The starting design is a 91-residue minibinder that rests its third and fourth helices against a surface made mostly of loops on its target, an Immunity protein 35 domain-containing protein from Actinomycetes.

Target sequence: MISRDEADRIARDYVAREFPPMEGAEDIVIDDAATIERPYGWLFTCATATYVRTRDPDQGLAGVGPLLILREDGRLIPYTSIYTNEAALREYEQQHGVELG

Starting design: MNEEKVKEVKENLEELIKNGYDEEVIKKVLDGLEEIIDSEDEEKKKILRGLREYLKEKFEKFTAHPSKNKGKRDRFARNISKEILAVLEKN

Here is the predicted structure of the unmutated complex.
């Protein structure tokens, strides 16, 4: 089992690795206010640094989806930007906790 | 052959990842995706159609209002191209 602090580190390391600073482009960061906790893990939301600072809807264009980090072992499951947070959680639960009829 | 078109789409996605927003390259990606999506498995099809539709929507918005900050367009183009490429390479 991992802690919330370990989950935070895993998510931030992923963002730093996958979305390193790029000249002339918006930085991608974790929007801590949007984090969702479940018994099986944490779902993190990525956003532009400007959106997180200003909450300006015009700044919300990131092109990156939610990140699910599993409590059991810290495995990271990235979802694409077409997923809402709820859709990502529902898909994970269907694949691992609910049988499809 | 779809393998040649898939390779072409991947090359154009890699160009967007490297160079950011480019109107001509995005048009090639949108057209190329339309040609190859139906030959993918059902799980990939669903995701690729969603991503293509999202890219098309934002591309049309950017083309209609070209005064938007280039950095926002570059990050979006790079990020969504990484997502599409990852789905195409998923086995």

On helix 3, L51 and Y54 cover the target's T80 to I82. On helix 4, R75, N79 and E83 hydrogen-bond to the target's backbone, and K82 forms a salt bridge with the target's E18. All structures and binding changes here are computed, not measured. Each design is built on, and compared with, the best so far, called the template.

## Position 74

What does D to N at position 74 do?

It is predicted to be tolerated, and the template stays. D74 has no steady contact, whereas N74 hydrogen-bonds to the backbone of the target's G24 and touches A25, to no evident benefit.

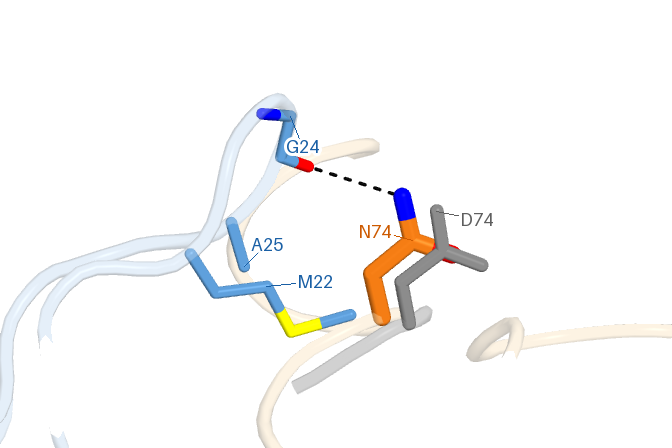
D to N at position 74 beside target M22, G24 and A25, with the old side chain gray, the new orange and the target's residues blue. Dashes in these pictures mark polar contacts in a single prediction; a bond that most other predictions lack is treated as absent in the text.

## Position 75

How does R to Q at position 75 fare?

Predicted affinity increases, and this design becomes the template. Q75 gives up arginine's hydrogen bond to the target's P20, keeps the one to the E26 backbone and lies against A25 and I28. The shorter, neutral side chain may fit this loop better, though contacts also shift elsewhere.

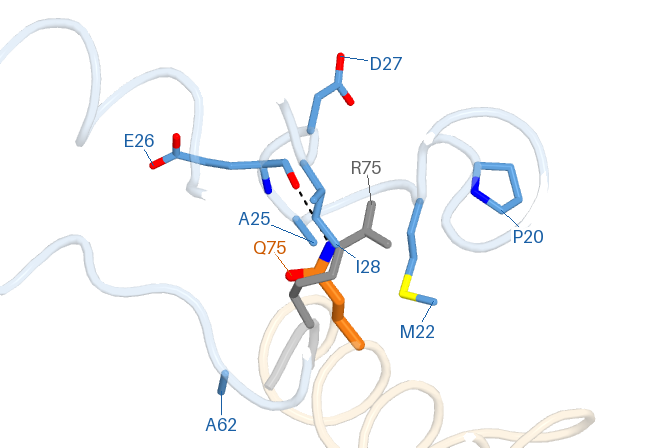
R to Q at position 75 among target P20, A25, E26 and I28.

## Position 2

Does N to S at position 2 matter?

Computed binding is about level, so the template is unchanged. Neither residue in this binder loop makes lasting contact with the target.

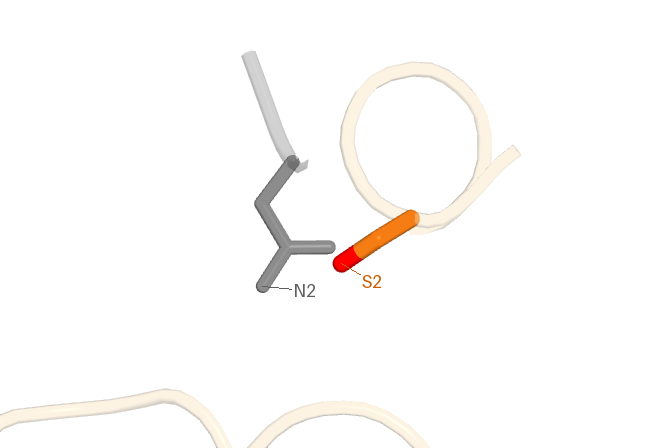
N to S at position 2, with no target residue near enough to show.

## Position 69

What follows from N to P at position 69?

The replacement is predicted to be tolerated but is not kept. N69, in a binder loop, only grazes the target's G24, so little seems lost when proline makes no steady contact.

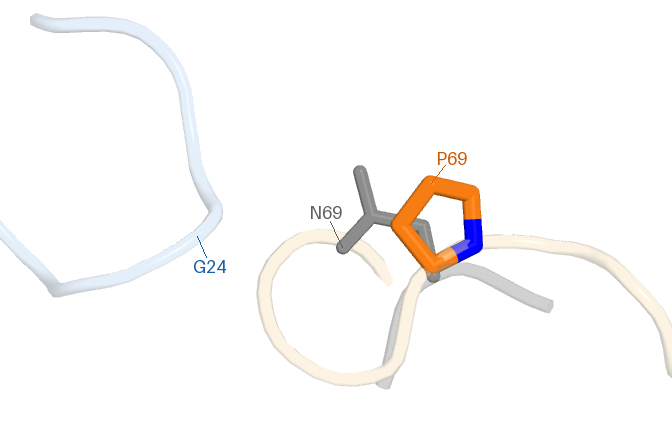
N to P at position 69 near target G24.

## Position 79

What is the effect of N to R at position 79?

Predicted affinity decreases sharply, and N79 stays. Arginine still touches the target's F19 and G63 but loses the hydrogen bond to the A62 backbone, while the binder's K82 loses its bonds to the target's E18. The site probably suits a compact amide better than a long, charged chain.

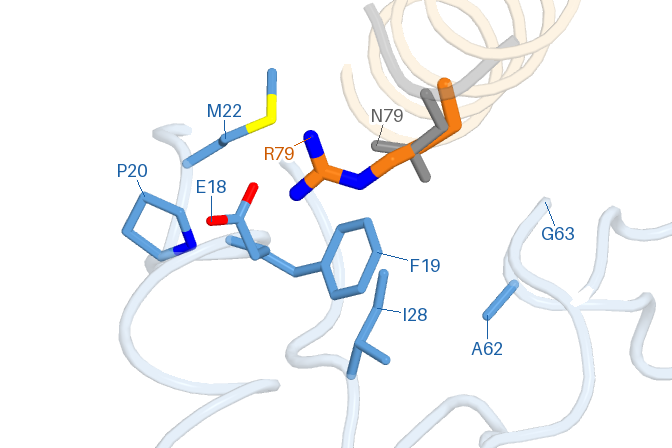
N to R at position 79 among target E18, F19, A62 and G63.

## Position 74 again

How does D to V at position 74 compare?

It is inferior by the score and is dropped. Valine rests against the target's M22, which aspartate only brushes, so the contacts do not explain the decline.

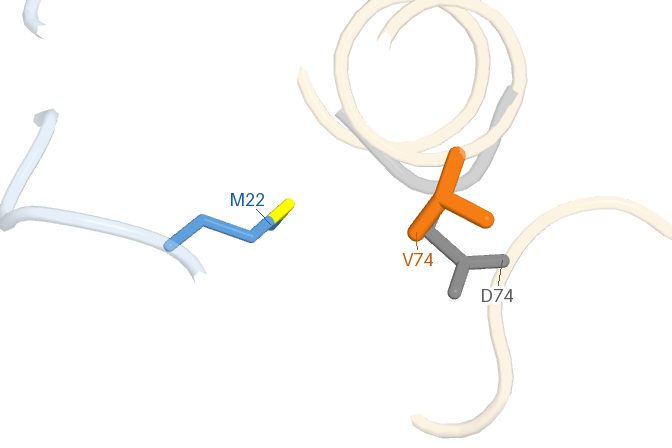
D to V at position 74 beside target M22.

## Position 72

What happens with K to F at position 72?

Computed binding goes down, and K72 remains. On helix 4, lysine skims the target's G24 and A25, while phenylalanine skims G60. The ring may be left exposed, with no pocket to bury it.

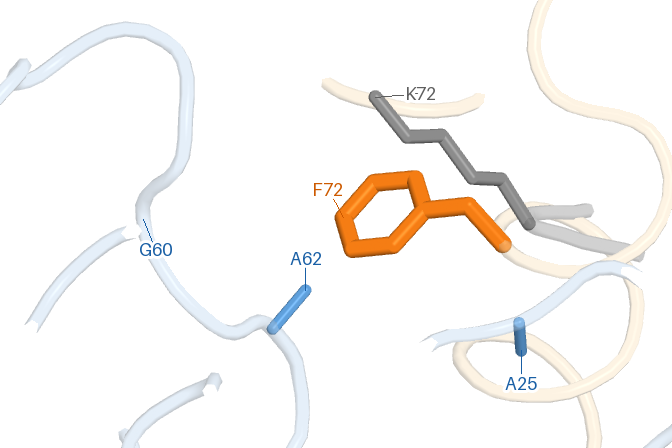
K to F at position 72 near target A25, G60 and A62.

## Position 78

How does R to F at position 78 turn out?

It is predicted to be advantageous, and F78 joins the template. Arginine at this helix 4 site meets only the target's M22, whereas phenylalanine also reaches F19 and P20. An aromatic ring plausibly suits this nonpolar patch better than a charged group.

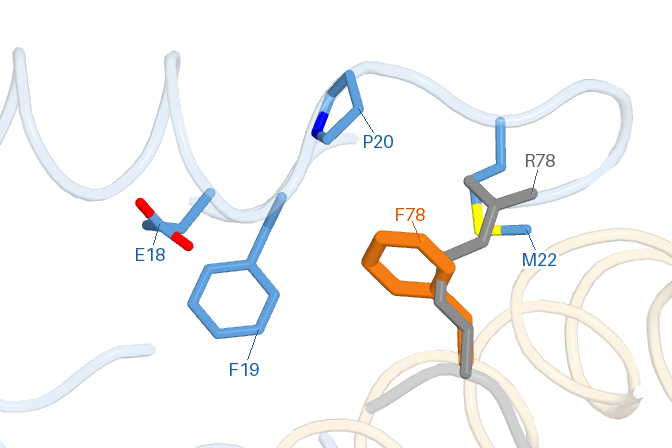
R to F at position 78 beside target F19, P20 and M22.

## Position 71

What comes of G to W at position 71?

Predicted affinity decreases, so glycine stays. Tryptophan spreads from helix 4 over the target's G24 to E26, a loop that glycine scarcely reaches. However, the binder's I47, Y54 and Q75 lose contacts, suggesting that the bulk disturbs the fit.

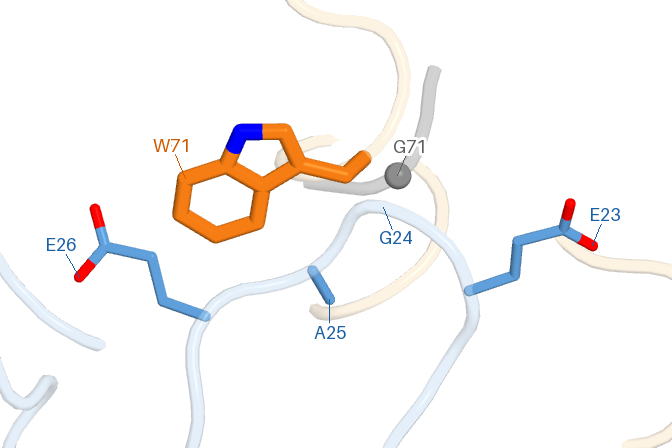
G to W at position 71 beside target E23 to E26.

## Positions 16 and 54

What do L to I at position 16 and Y to I at position 54 do together?

Computed binding holds about steady, and neither is kept. Position 16, on helix 1, has no stable target contact either way. Position 54 trades the target's A62 for S81 and I82, perhaps an even exchange.

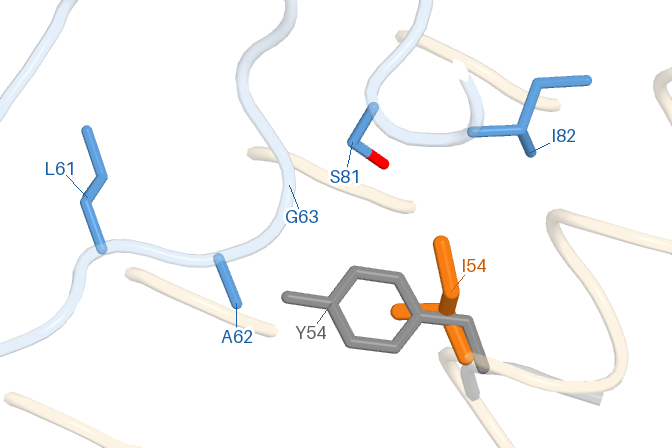
Y to I at position 54 near target A62, S81 and I82.

## Positions 47 and 74

How do I to F at position 47 and D to Y at position 74 fare?

The pair is predicted to be severely damaging and is discarded. On helix 3, position 47 moves from the target's I82 to its Y83, while position 74 still only brushes the target's M22. Leaving I82 may be costly, but neither replacement can be blamed alone.

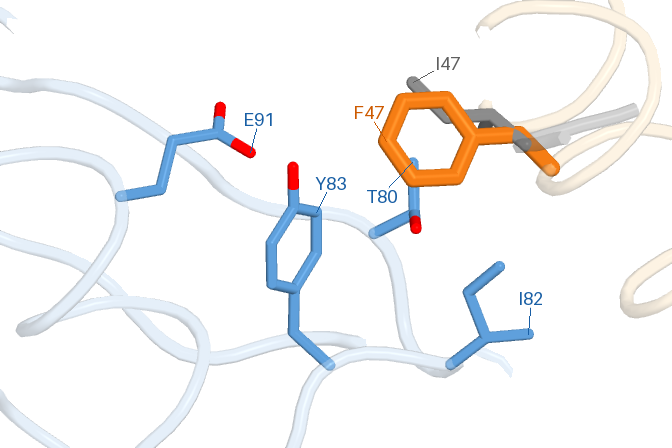
I to F at position 47 beside target I82 and Y83.

## Positions 75 and 83

What results from Q to N at position 75 with E to R at position 83?

The design is far inferior by the score, and the template stands. No reliable bound arrangement emerges, so the new contacts are unknown. The pair may disrupt the hydrogen bonds from Q75 to the target's E26 and from E83 to the target's S81.

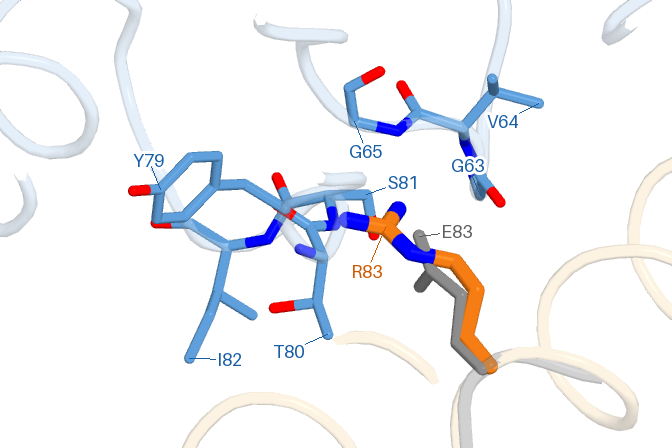
E to R at position 83, overlaid on the template's pose, near target G63, T80 and S81.

## Position 43

Does E to K at position 43 make a difference?

Predicted affinity is about the same, and E43 stays. On helix 3, lysine turns a like-charge pairing with the target's E91 into a salt bridge. Water may screen these charges enough to mute the change.

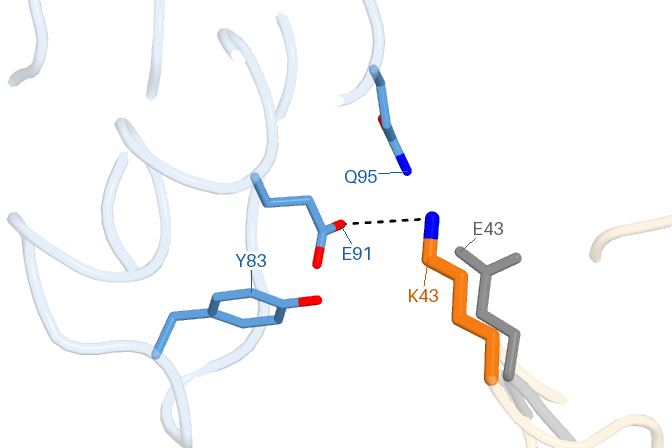
E to K at position 43 near target Y83, E91 and Q95.

## Positions 76 and 80

What about F to V at position 76 with I to Y at position 80?

Computed binding goes up, and both enter the template. V76 largely gives up the target's A62, while Y80 covers A62 and G63, where isoleucine makes little contact. An aromatic ring may sit better one turn along helix 4, though the two effects cannot be separated.

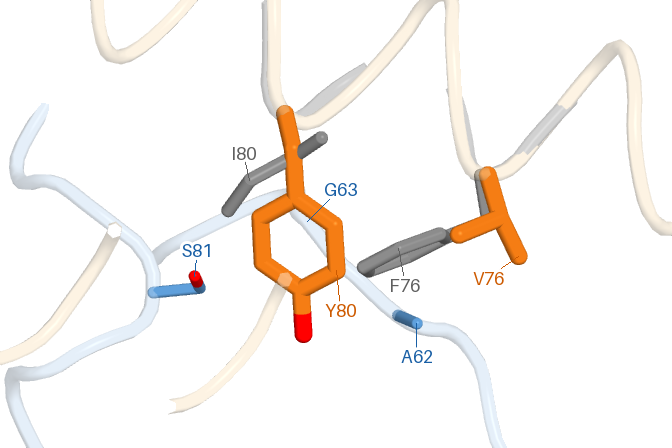
F to V at position 76 and I to Y at position 80 beside target A62, G63 and S81.

## Position 83

What does E to K at position 83 do?

Computed binding goes down steeply, and E83 is retained. Glutamate hydrogen-bonds to both the backbone and side chain of the target's S81, whereas the lysine design cannot be placed with confidence. Lysine, like arginine, cannot accept those bonds, a likely cause.

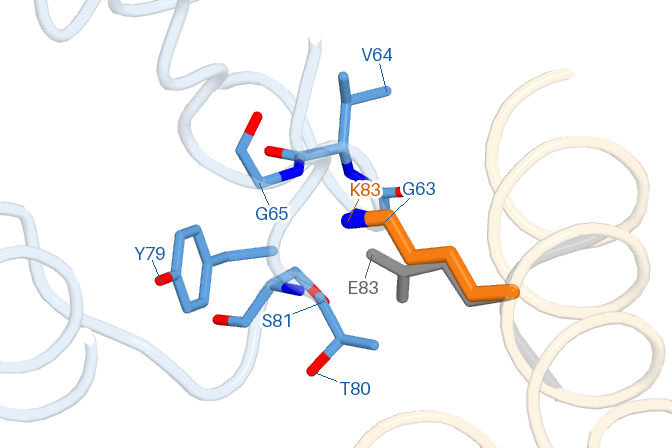
E to K at position 83, overlaid on the template's pose, near target G63, T80 and S81.

## Positions 50 and 75

How do G to F at position 50 and Q to V at position 75 compare with the template?

They are predicted to be strongly damaging, and neither is kept. F50, on helix 3, presses on the target's I82, which glycine hardly reaches, while the neighboring L51 loses the target's T80. V75 still touches the target's A25 and I28 but lacks glutamine's hydrogen bond to E26. Either change could be responsible.

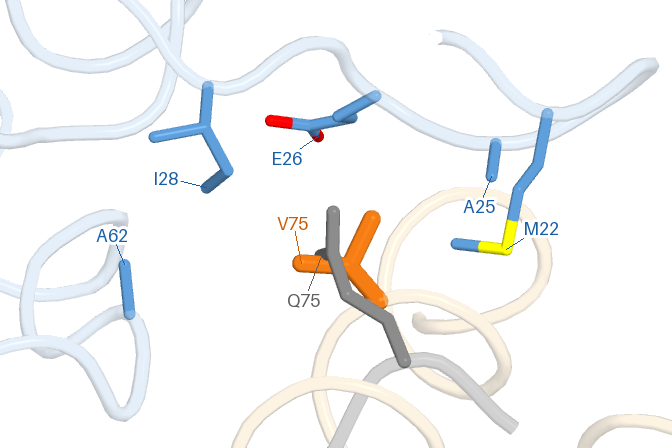
Q to V at position 75 among target M22, A25, E26 and I28.

## What the predictions favor

The best design combines R to Q at position 75, F to V at position 76, R to F at position 78 and I to Y at position 80. It is far superior to the start by the score, and its interface is predicted with confidence.

Final design: MNEEKVKEVKENLEELIKNGYDEEVIKKVLDGLEEIIDSEDEEKKKILRGLREYLKEKFEKFTAHPSKNKGKRDQVAFNYSKEILAVLEKN

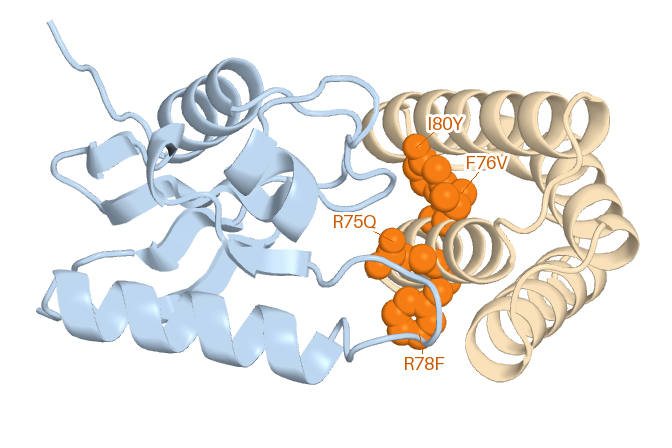
The final complex, with the target pale blue, the binder pale orange and the replaced side chains as orange spheres.

Helix 4 carries most of the modelled interface. The predictions favor neutral amides that reach the target's backbone, Q75 for E26 and N79 for A62, together with glutamate at position 83 for the target's S81. They favor aromatic rings at position 78, against the target's F19 and M22, and at position 80, against its A62 and G63, the latter tested only with valine at 76. The binder's K82 pairs with the target's E18, while I47, L51 and Y54 give the target's I82 a nonpolar cover.

The predictions argue against positive charge at binder positions 75, 79 and 83, large rings at 71 and 72, and valine at 74. Extra contact at the edges does not by itself raise predicted affinity, so the favored approach is to preserve the central hydrogen bonds and fit nonpolar side chains around them.